# Editing a minibinder against a rhodanese-like protein

The target is a rhodanese-like domain-containing protein from a Saprospiraceae bacterium, and the sequence used here may be just one domain of it.

Target sequence: MFVRTFFYFLMAISLAFGFTQCSGQSKPVNVTELLAKKPGILIDVRTNDEWNSGHRPEALHYDWNSGDFQRATLKLDKSKTYYLYCAAGVRAGKAADYMKSMGFKNVVNLGGYSDLR

The binder is a helical minibinder of 77 residues.

Starting sequence: QRKKLKKAFEKLKKYLKAKGLEEDLDEIKKVYDKLYKDPSKKNKDDMFDVLVKVSQKHDGNPKLLQYLHAFYKVLDQ

In silico complex, binder last:
């Protein structure tokens, strides 16, 4: 009885902890707080139309689909921290993997523009 | 310059053949042959664009991306 109750408690804690870690991209991101605590370069990898419809004022714009992002990585400092976002997180994930394969040290996928604060 | 370009292409070609990516190789070779013959800005841009297209098609293949990146570096010189 007591041992069974203890195991259920440990399983519940592990599930809660796992959910928190697993949902990093679904969590709203306060960009101002993030940049203040861990300075880095914010990059919007969305299309020109998406950028023109609204974007973070702190962001640089390098379109992933057009190849502008890939060209930009040739000139970017690989030792700096980069925070990437797109519309839903998919393009930002692909862009982050691209940067990591090029030897960039610190690249973070922030997910979608609608999740940024 | 031309020697570095040919070396980068041959490494990429060998890898693409080994992976059975002949359609991608054929597409790249068309643009490469033009660039090798005439290293104009337009042909360099066309070469970069085809490499980007292929990289996006295979974004889950880090080794292919490394070969494409090596090629990008040669184009940027």
């Amino acid at each position: 009885m007591f041992v069974r109750t203890f195991f259920y408690f440990l399983m519940a804690i592990s599930l809660a902890f796992g959910f928190t870690q697993c949902s990093g991209q679904s969590k709203p991101v306060n960009v101002t707080e993030l940049l203040a605590k861990k300075p880095g370069i914010l990059i919007d990898v969305r299309t020109n139309d998406e950028w023109n419809s609204g974007h973070r004022p702190e962001a640089l714009h390098y379109d992933w689909n057009s190849g502008d992002f890939q060209r930009a990585t040739l000139k970017l400092d690989k030792s700096k921290t980069y925070y990437l976002y797109c519309a839903a997180g998919v393009r930002a994930g692909k862009a982050a993997d691209y940067m990591k394969s090029m030897g960039f040290k610190n690249v973070v996928n922030l997910g979608g523009y609608s999740d940024l604060r | 310059q031309r020697k570095k370009l040919k070396k980068a292409f041959e490494k990429l070609k060998k890898y693409l053949k080994a992976k059975g990516l002949e359609e991608d190789l054929d597409e790249i070779k068309k643009v490469y042959d033009k660039l090798y013959k005439d290293p104009s800005k337009k042909n360099k841009d066309d070469m970069f664009d085809v490499l980007v297209k292929v990289s996006q098609k295979h974004d889950g293949n880090p080794k292919l991306l490394q070969y494409l990146h090596a090629f990008y570096k040669v184009l940027d010189q």

The site on the target takes in a loop from Trp64 to Gly67 and two helical stretches, Gln70 to Lys75 and Lys94 to Met102. The binder faces it with its third and fourth helices and the loop between them.

Every structure and every effect on binding here is a computer prediction, not a measurement. Each variant is built on the running best and compared with it, beginning with the starting design.

## Y72W and D76E

Does the Y72W, D76E variant show enhanced affinity over the starting design? No, predicted affinity is diminished, and both edits are dropped.

In the binder's fourth helix, Tyr72 rests against the target's Leu74 and Tyr98, and Asp76 also touches Leu74. The variant has no reliable placement on the target. Tryptophan may be too bulky here, but the two edits cannot be judged separately.

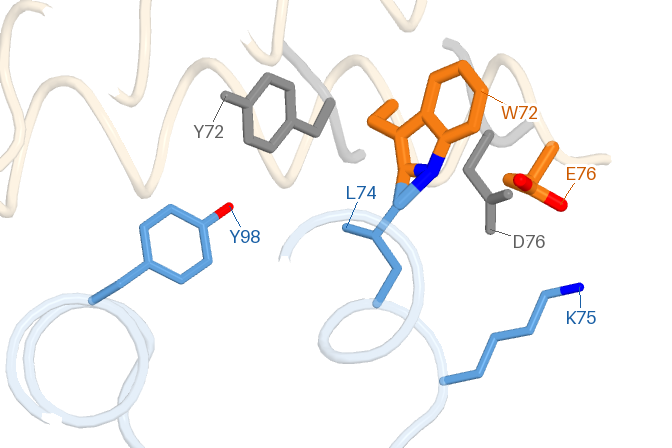
Y72W and D76E near the target's Leu74, Lys75 and Tyr98, with old side chains in gray, new ones in orange and target residues in blue. Here and below, any dashes link polar atoms that lie close in one sampled model; the text follows the consensus of the predictions, so the two can differ.

## D59S and L65N

Are D59S and L65N bad news for binding? No, the prediction is good news, and this variant becomes the running best.

In the binder's loop, Ser59 gives up aspartate's salt bridge to the target's Lys94 but still touches it. In the fourth helix, Asn65 keeps leucine's contact with the target's Tyr98 and adds a hydrogen bond to Ser101. The binder's Gln66 and His69 gain contacts too, and its Lys73 no longer sits close to the target's like-charged Lys78. The small polar amide plausibly suits a serine partner, though the credit belongs to the pair.

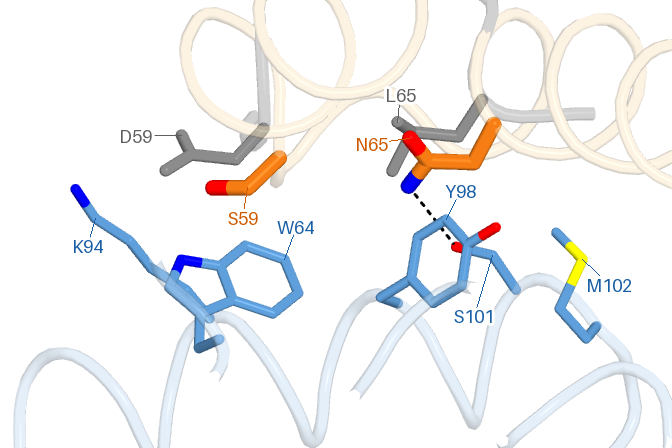
L65N and D59S with the target's Trp64, Lys94, Tyr98, Ser101 and Met102.

## Y72V

What is the predicted effect of Y72V on binding? Strongly negative, so Tyr72 stays.

In the running best, this binder ring lies against the target's Gln70 and Leu74. With valine, no dependable complex emerges. A short, branched side chain probably cannot cover the same surface, and it is also less comfortable in a helix.

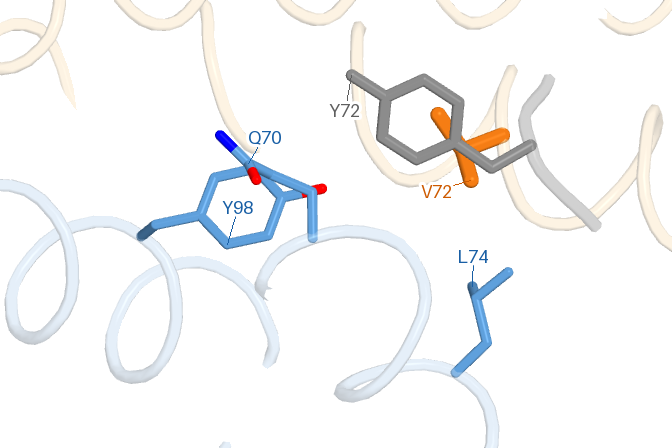
Y72V beside the target's Gln70, Leu74 and Tyr98.

## S55N

How is S55N expected to bind relative to the running best? Likely better, and the edit is kept.

Ser55, in the binder's third helix, only grazes the target's Gln70 and Tyr98. Asparagine reaches further, hydrogen bonding to Gln70 and settling against Tyr98. That seems to outweigh some lost packing between the binder's Gln56 and the target's Trp64.

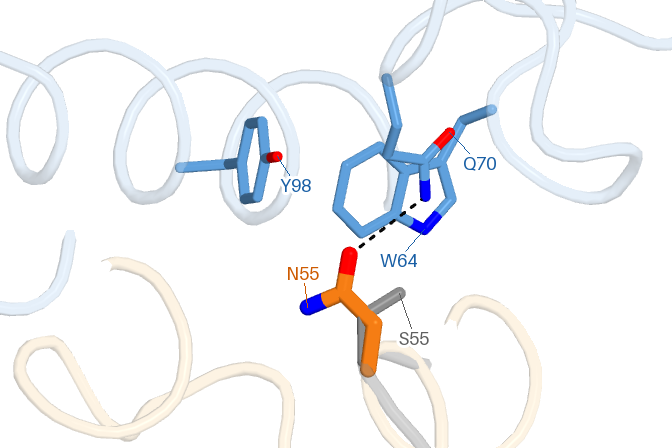
S55N with the target's Trp64, Gln70 and Tyr98, the old binder laid onto the new pose.

## V52I

Does V52I enhance affinity over the running best? Yes, predicted affinity is enhanced, and Ile52 is carried forward.

Val52, in the binder's third helix, sits against the target's Gly67. Isoleucine keeps that contact and extends to Gln70. Glycine has no side chain, so one more carbon on the binder probably helps fill the space above it.

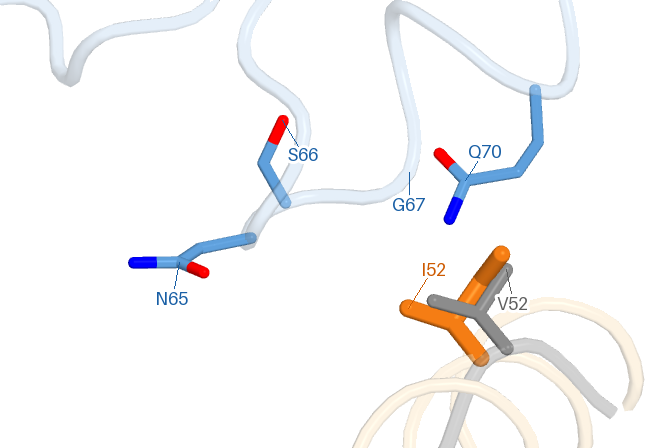
V52I facing the target's Asn65, Ser66, Gly67 and Gln70.

## Q66T and H69W

Do Q66T and H69W spell bad news for binding? Yes, very bad news in the prediction, and neither is kept.

Both sit in the binder's fourth helix. Gln66 touches the target's Met102, while His69 nestles among Thr73, Leu74 and Met102 and hydrogen bonds to Tyr98. The variant finds no convincing pose. Tryptophan may crowd that snug space, or threonine may unsettle the helix.

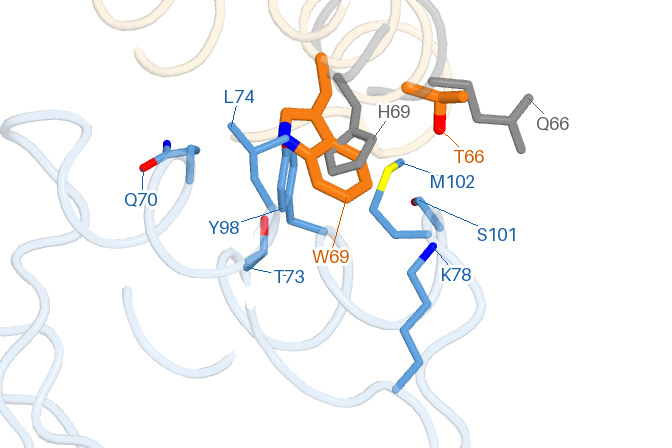
H69W and Q66T laid onto the earlier design's pose, near the target's Thr73, Leu74, Tyr98 and Met102.

## N65Y and D76I

What do N65Y and D76I do to predicted binding? The effect is strongly negative, and the running best stands.

The binder's Asn65 contacts the target's Tyr98 and hydrogen bonds to Ser101, and its Asp76 leans on Leu74. After the edits, the binder cannot be placed with confidence. A large ring is unlikely to reproduce asparagine's short-range bond, but isoleucine could share the blame.

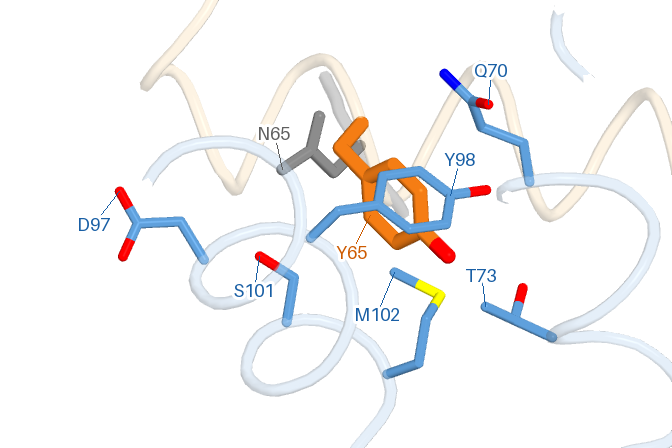
N65Y laid onto the earlier design's pose, near the target's Asp97, Tyr98, Ser101 and Met102.

## D49R, Q66R and Y72F

What binding outcome is expected from D49R, Q66R and Y72F? Likely an improvement, and all three join the running best.

The contacts do not explain the gain. Position 49, in the binder's third helix, has no lasting target contact before or after. Arg66 touches the target's Met102 as glutamine does, and Phe72 meets Gln70, Leu74 and Tyr98 as tyrosine does. No single edit can take the credit, though the tyrosine hydroxyl appears dispensable.

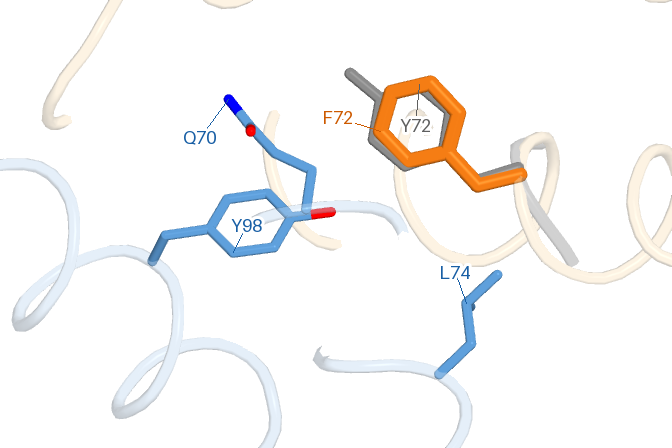
Y72F with the target's Gln70, Leu74 and Tyr98.

## H69Y and D76E

Does the H69Y, D76E variant show enhanced affinity? No, predicted affinity is comparable, so the running best is unchanged.

The binder's Tyr69 keeps histidine's packing against the target's Thr73, Leu74, Tyr98 and Met102, but loses the hydrogen bond to Tyr98. The longer Glu76 still touches Leu74 and reaches a salt bridge with the target's Arg71. The loss and gain may cancel, or both may be small.

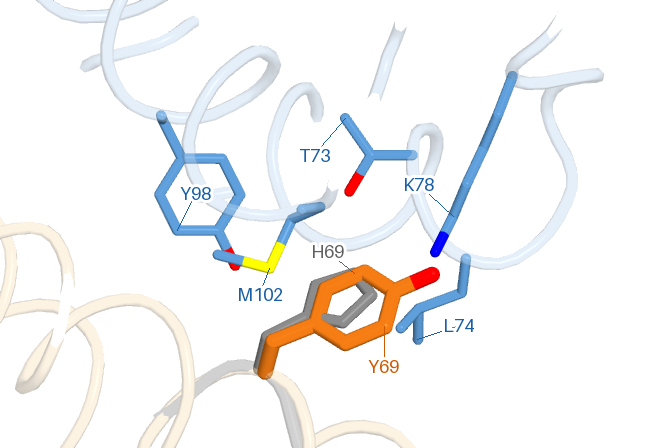
H69Y among the target's Thr73, Leu74, Lys78, Tyr98 and Met102.

## I52A

Is I52A bad news for binding? Yes, the prediction is much worse, and Ile52 stays.

Alanine hardly reaches the target's Gly67 and Gln70. The binder's Phe48 also loses Gly67, its Gln56 loses a hydrogen bond to Trp64, and its His69 loses Thr73. New contacts, including a salt bridge from the binder's Asp45 to the target's Arg71, do not compensate. In this design, isoleucine's bulk seems to steady the surrounding interface.

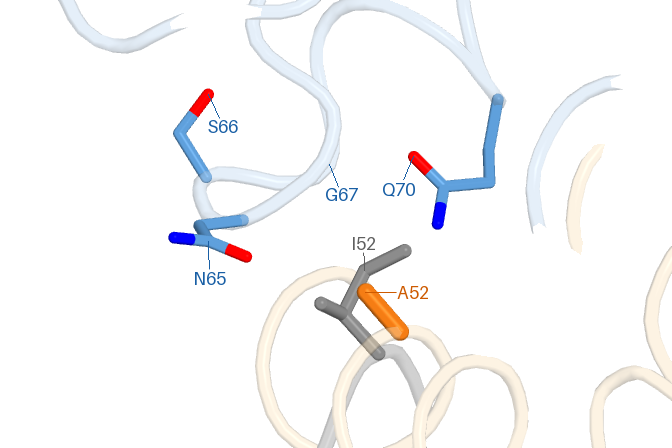
I52A facing the target's Asn65, Ser66, Gly67 and Gln70.

## I52A, P62A and D76E

What is the predicted effect of I52A, P62A and D76E together? Strongly negative, and all three are discarded.

The binder's Ala52 again makes little contact with the target's Gly67 and Gln70. Position 62, in its fourth helix, only brushes the target's Ser101 as either proline or alanine. Glu76 forms its salt bridge to Arg71 without rescuing the variant. Since I52A alone does similar damage, it is the likely cause.

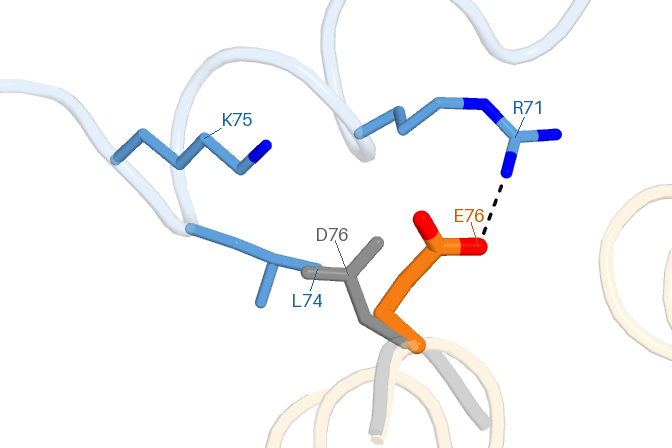
D76E beside the target's Arg71, Leu74 and Lys75.

## N65M

How should N65M bind relative to the running best? Likely worse, so the binder keeps Asn65.

Methionine still lies against the target's Tyr98, but both the packing and the hydrogen bond with Ser101 disappear. This single edit suggests that the polar link matters, and that the earlier move from leucine to asparagine helps for the same reason.

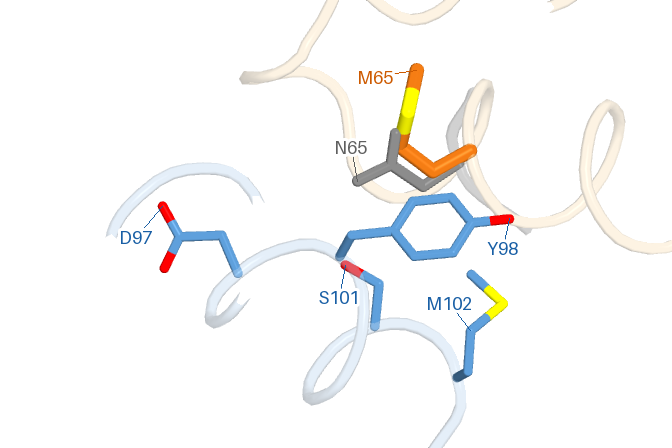
N65M with the target's Asp97, Tyr98, Ser101 and Met102.

## S40A and Q56D

Do S40A and Q56D enhance affinity? Yes, predicted affinity is enhanced, and both are carried forward.

Position 40, in a binder loop, makes no consistent target contact either way. In the third helix, Gln56 packs against the target's Trp64 and hydrogen bonds to it, including to its backbone. Asp56 keeps a hydrogen bond to Trp64 and adds a salt bridge to Lys94, while the binder's Asn55 gains packing against Trp64 and Tyr98. Pairing with the lysine is the more obvious explanation, but S40A is not tested separately.

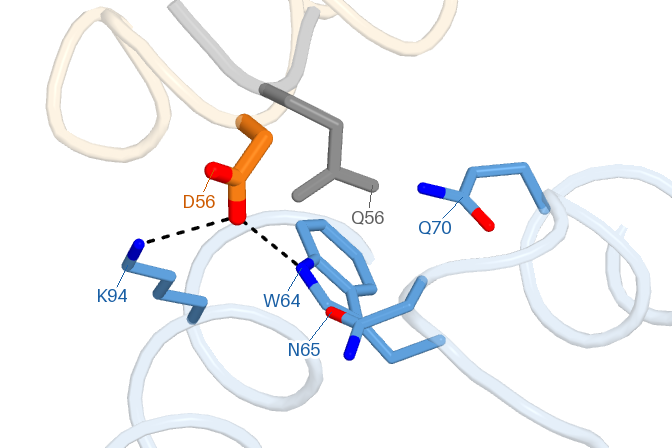
Q56D with the target's Trp64, Asn65, Gln70 and Lys94.

## P62A and D76E

Are P62A and D76E bad news for binding? No, the prediction is neither good nor bad, and the edits are left out.

The binder's Ala62, like proline, scarcely meets the target's Ser101. Glu76 bridges to Arg71 once more, and the binder's Asp56 gains packing against Lys94. The Arg71 bridge again brings no clear benefit, perhaps because water competes well for charges at the edge of an interface.

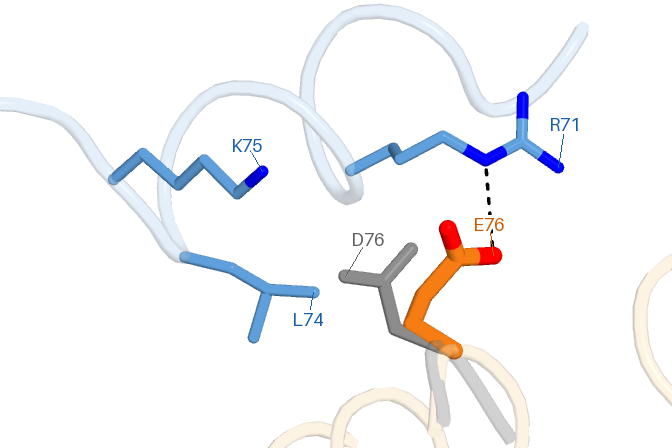
D76E near the target's Arg71, Leu74 and Lys75.

## I52N

What is the effect of I52N on predicted binding? Strongly negative, so Ile52 remains.

Asparagine trades isoleucine's packing against the target's Gly67 and Gln70 for hydrogen bonds to Gln70 and the backbone of the target's Asn65. The binder's Phe48 loses Gly67 as well. Those bonds may not repay the cost of stripping water from an amide in a spot that suits a nonpolar side chain.

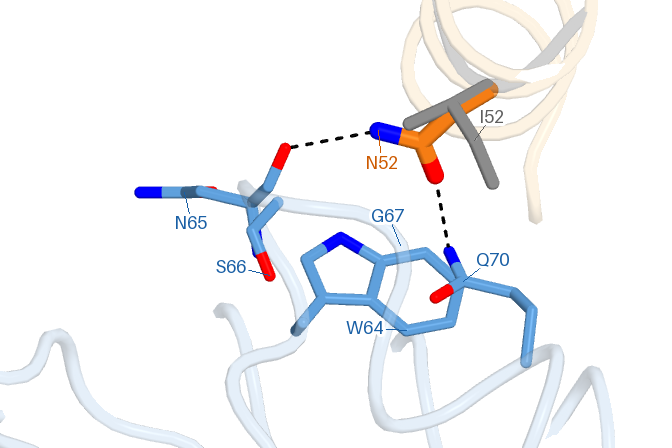
I52N facing the target's loop from Trp64 to Gly67, and Gln70.

## I52A with Ala40 and Asp56 in place

What outcome is expected from I52A on the current running best? Binding is likely comparable, and Ile52 is retained.

Alanine only skims the target's loop and Gln70. The binder's Phe48, Arg66 and His69 lose contacts with Gly67, Met102 and Thr73, respectively. However, its Arg49 now touches the target's Ser66, and its Asp56 packs against Trp64 and Lys94. This same edit is very costly before S40A and Q56D, so the hold around Asp56 may make isoleucine's bulk less necessary.

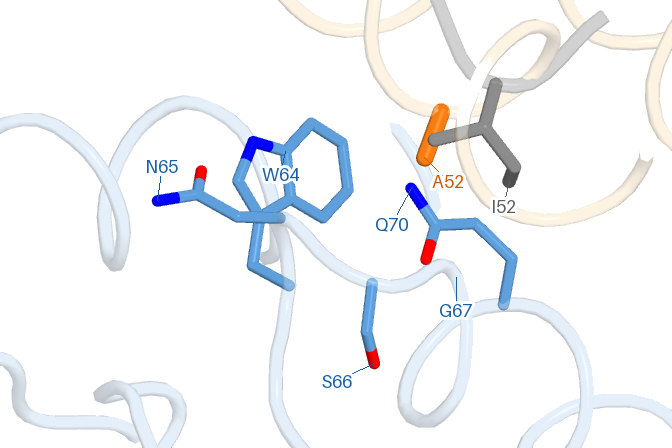
I52A with the target's Trp64, Asn65, Ser66, Gly67 and Gln70.

## N65Q, R66F and D76T

Does the N65Q, R66F, D76T variant show enhanced affinity? No, predicted affinity is greatly diminished, and none of the edits is kept.

In the running best, the binder's Asn65 bonds to the target's Ser101, Arg66 touches Met102, and Asp76 touches Leu74. The variant yields no trustworthy pose. Glutamine may be too long for the Ser101 bond, but any of the three edits could be responsible.

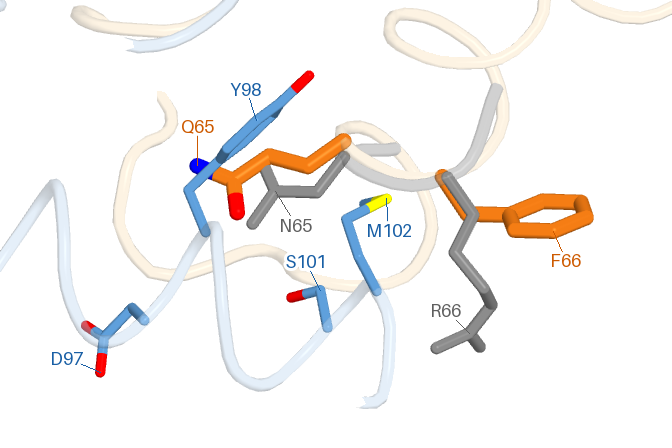
N65Q and R66F laid onto the earlier design's pose, near the target's Asp97, Tyr98, Ser101 and Met102.

## What this target wants from a binder

The best design overall carries S40A, D49R, V52I, S55N, Q56D, D59S, L65N, Q66R and Y72F. It is predicted to bind far better than the start, with a confidently modelled interface.

Final sequence: QRKKLKKAFEKLKKYLKAKGLEEDLDEIKKVYDKLYKDPAKKNKDDMFRVLIKVNDKHSGNPKLNRYLHAFFKVLDQ

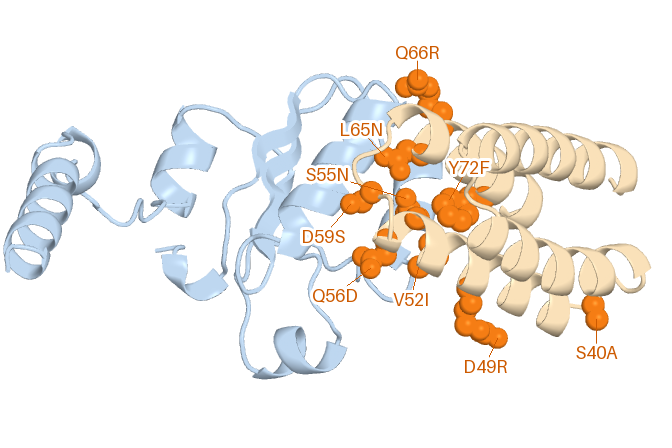
The whole final complex, with the target in pale blue, the binder in pale orange and side chains that differ from the start as orange spheres.

On the binder's third helix, the predictions favor nonpolar cover over the target's Gly67, supplied by Phe48 and Ile52. Beside that, they favor short polar side chains: Asn55 bonding to the target's Gln70, and Asp56 linking Trp64 and Lys94.

On the fourth helix, they favor asparagine at 65 to bond with the target's Ser101, and single aromatic rings at 69 and 72 around Tyr98. His69 adds a hydrogen bond to that tyrosine, and Phe72 suffices without a hydroxyl. The binder's Ser59, Arg66, Lys73 and Asp76 complete the interface against Lys94, Met102 and Leu74.

The predictions argue against asparagine at binder position 52, methionine at 65 and valine at 72. Alanine at 52 is tolerated only once Ala40 and Asp56 are present. Tryptophan at 69 or 72, and tyrosine or glutamine at 65, are suspect, though they appear only alongside other edits. Reaching for the target's Arg71 with Glu76 adds a salt bridge but no evident gain in predicted binding.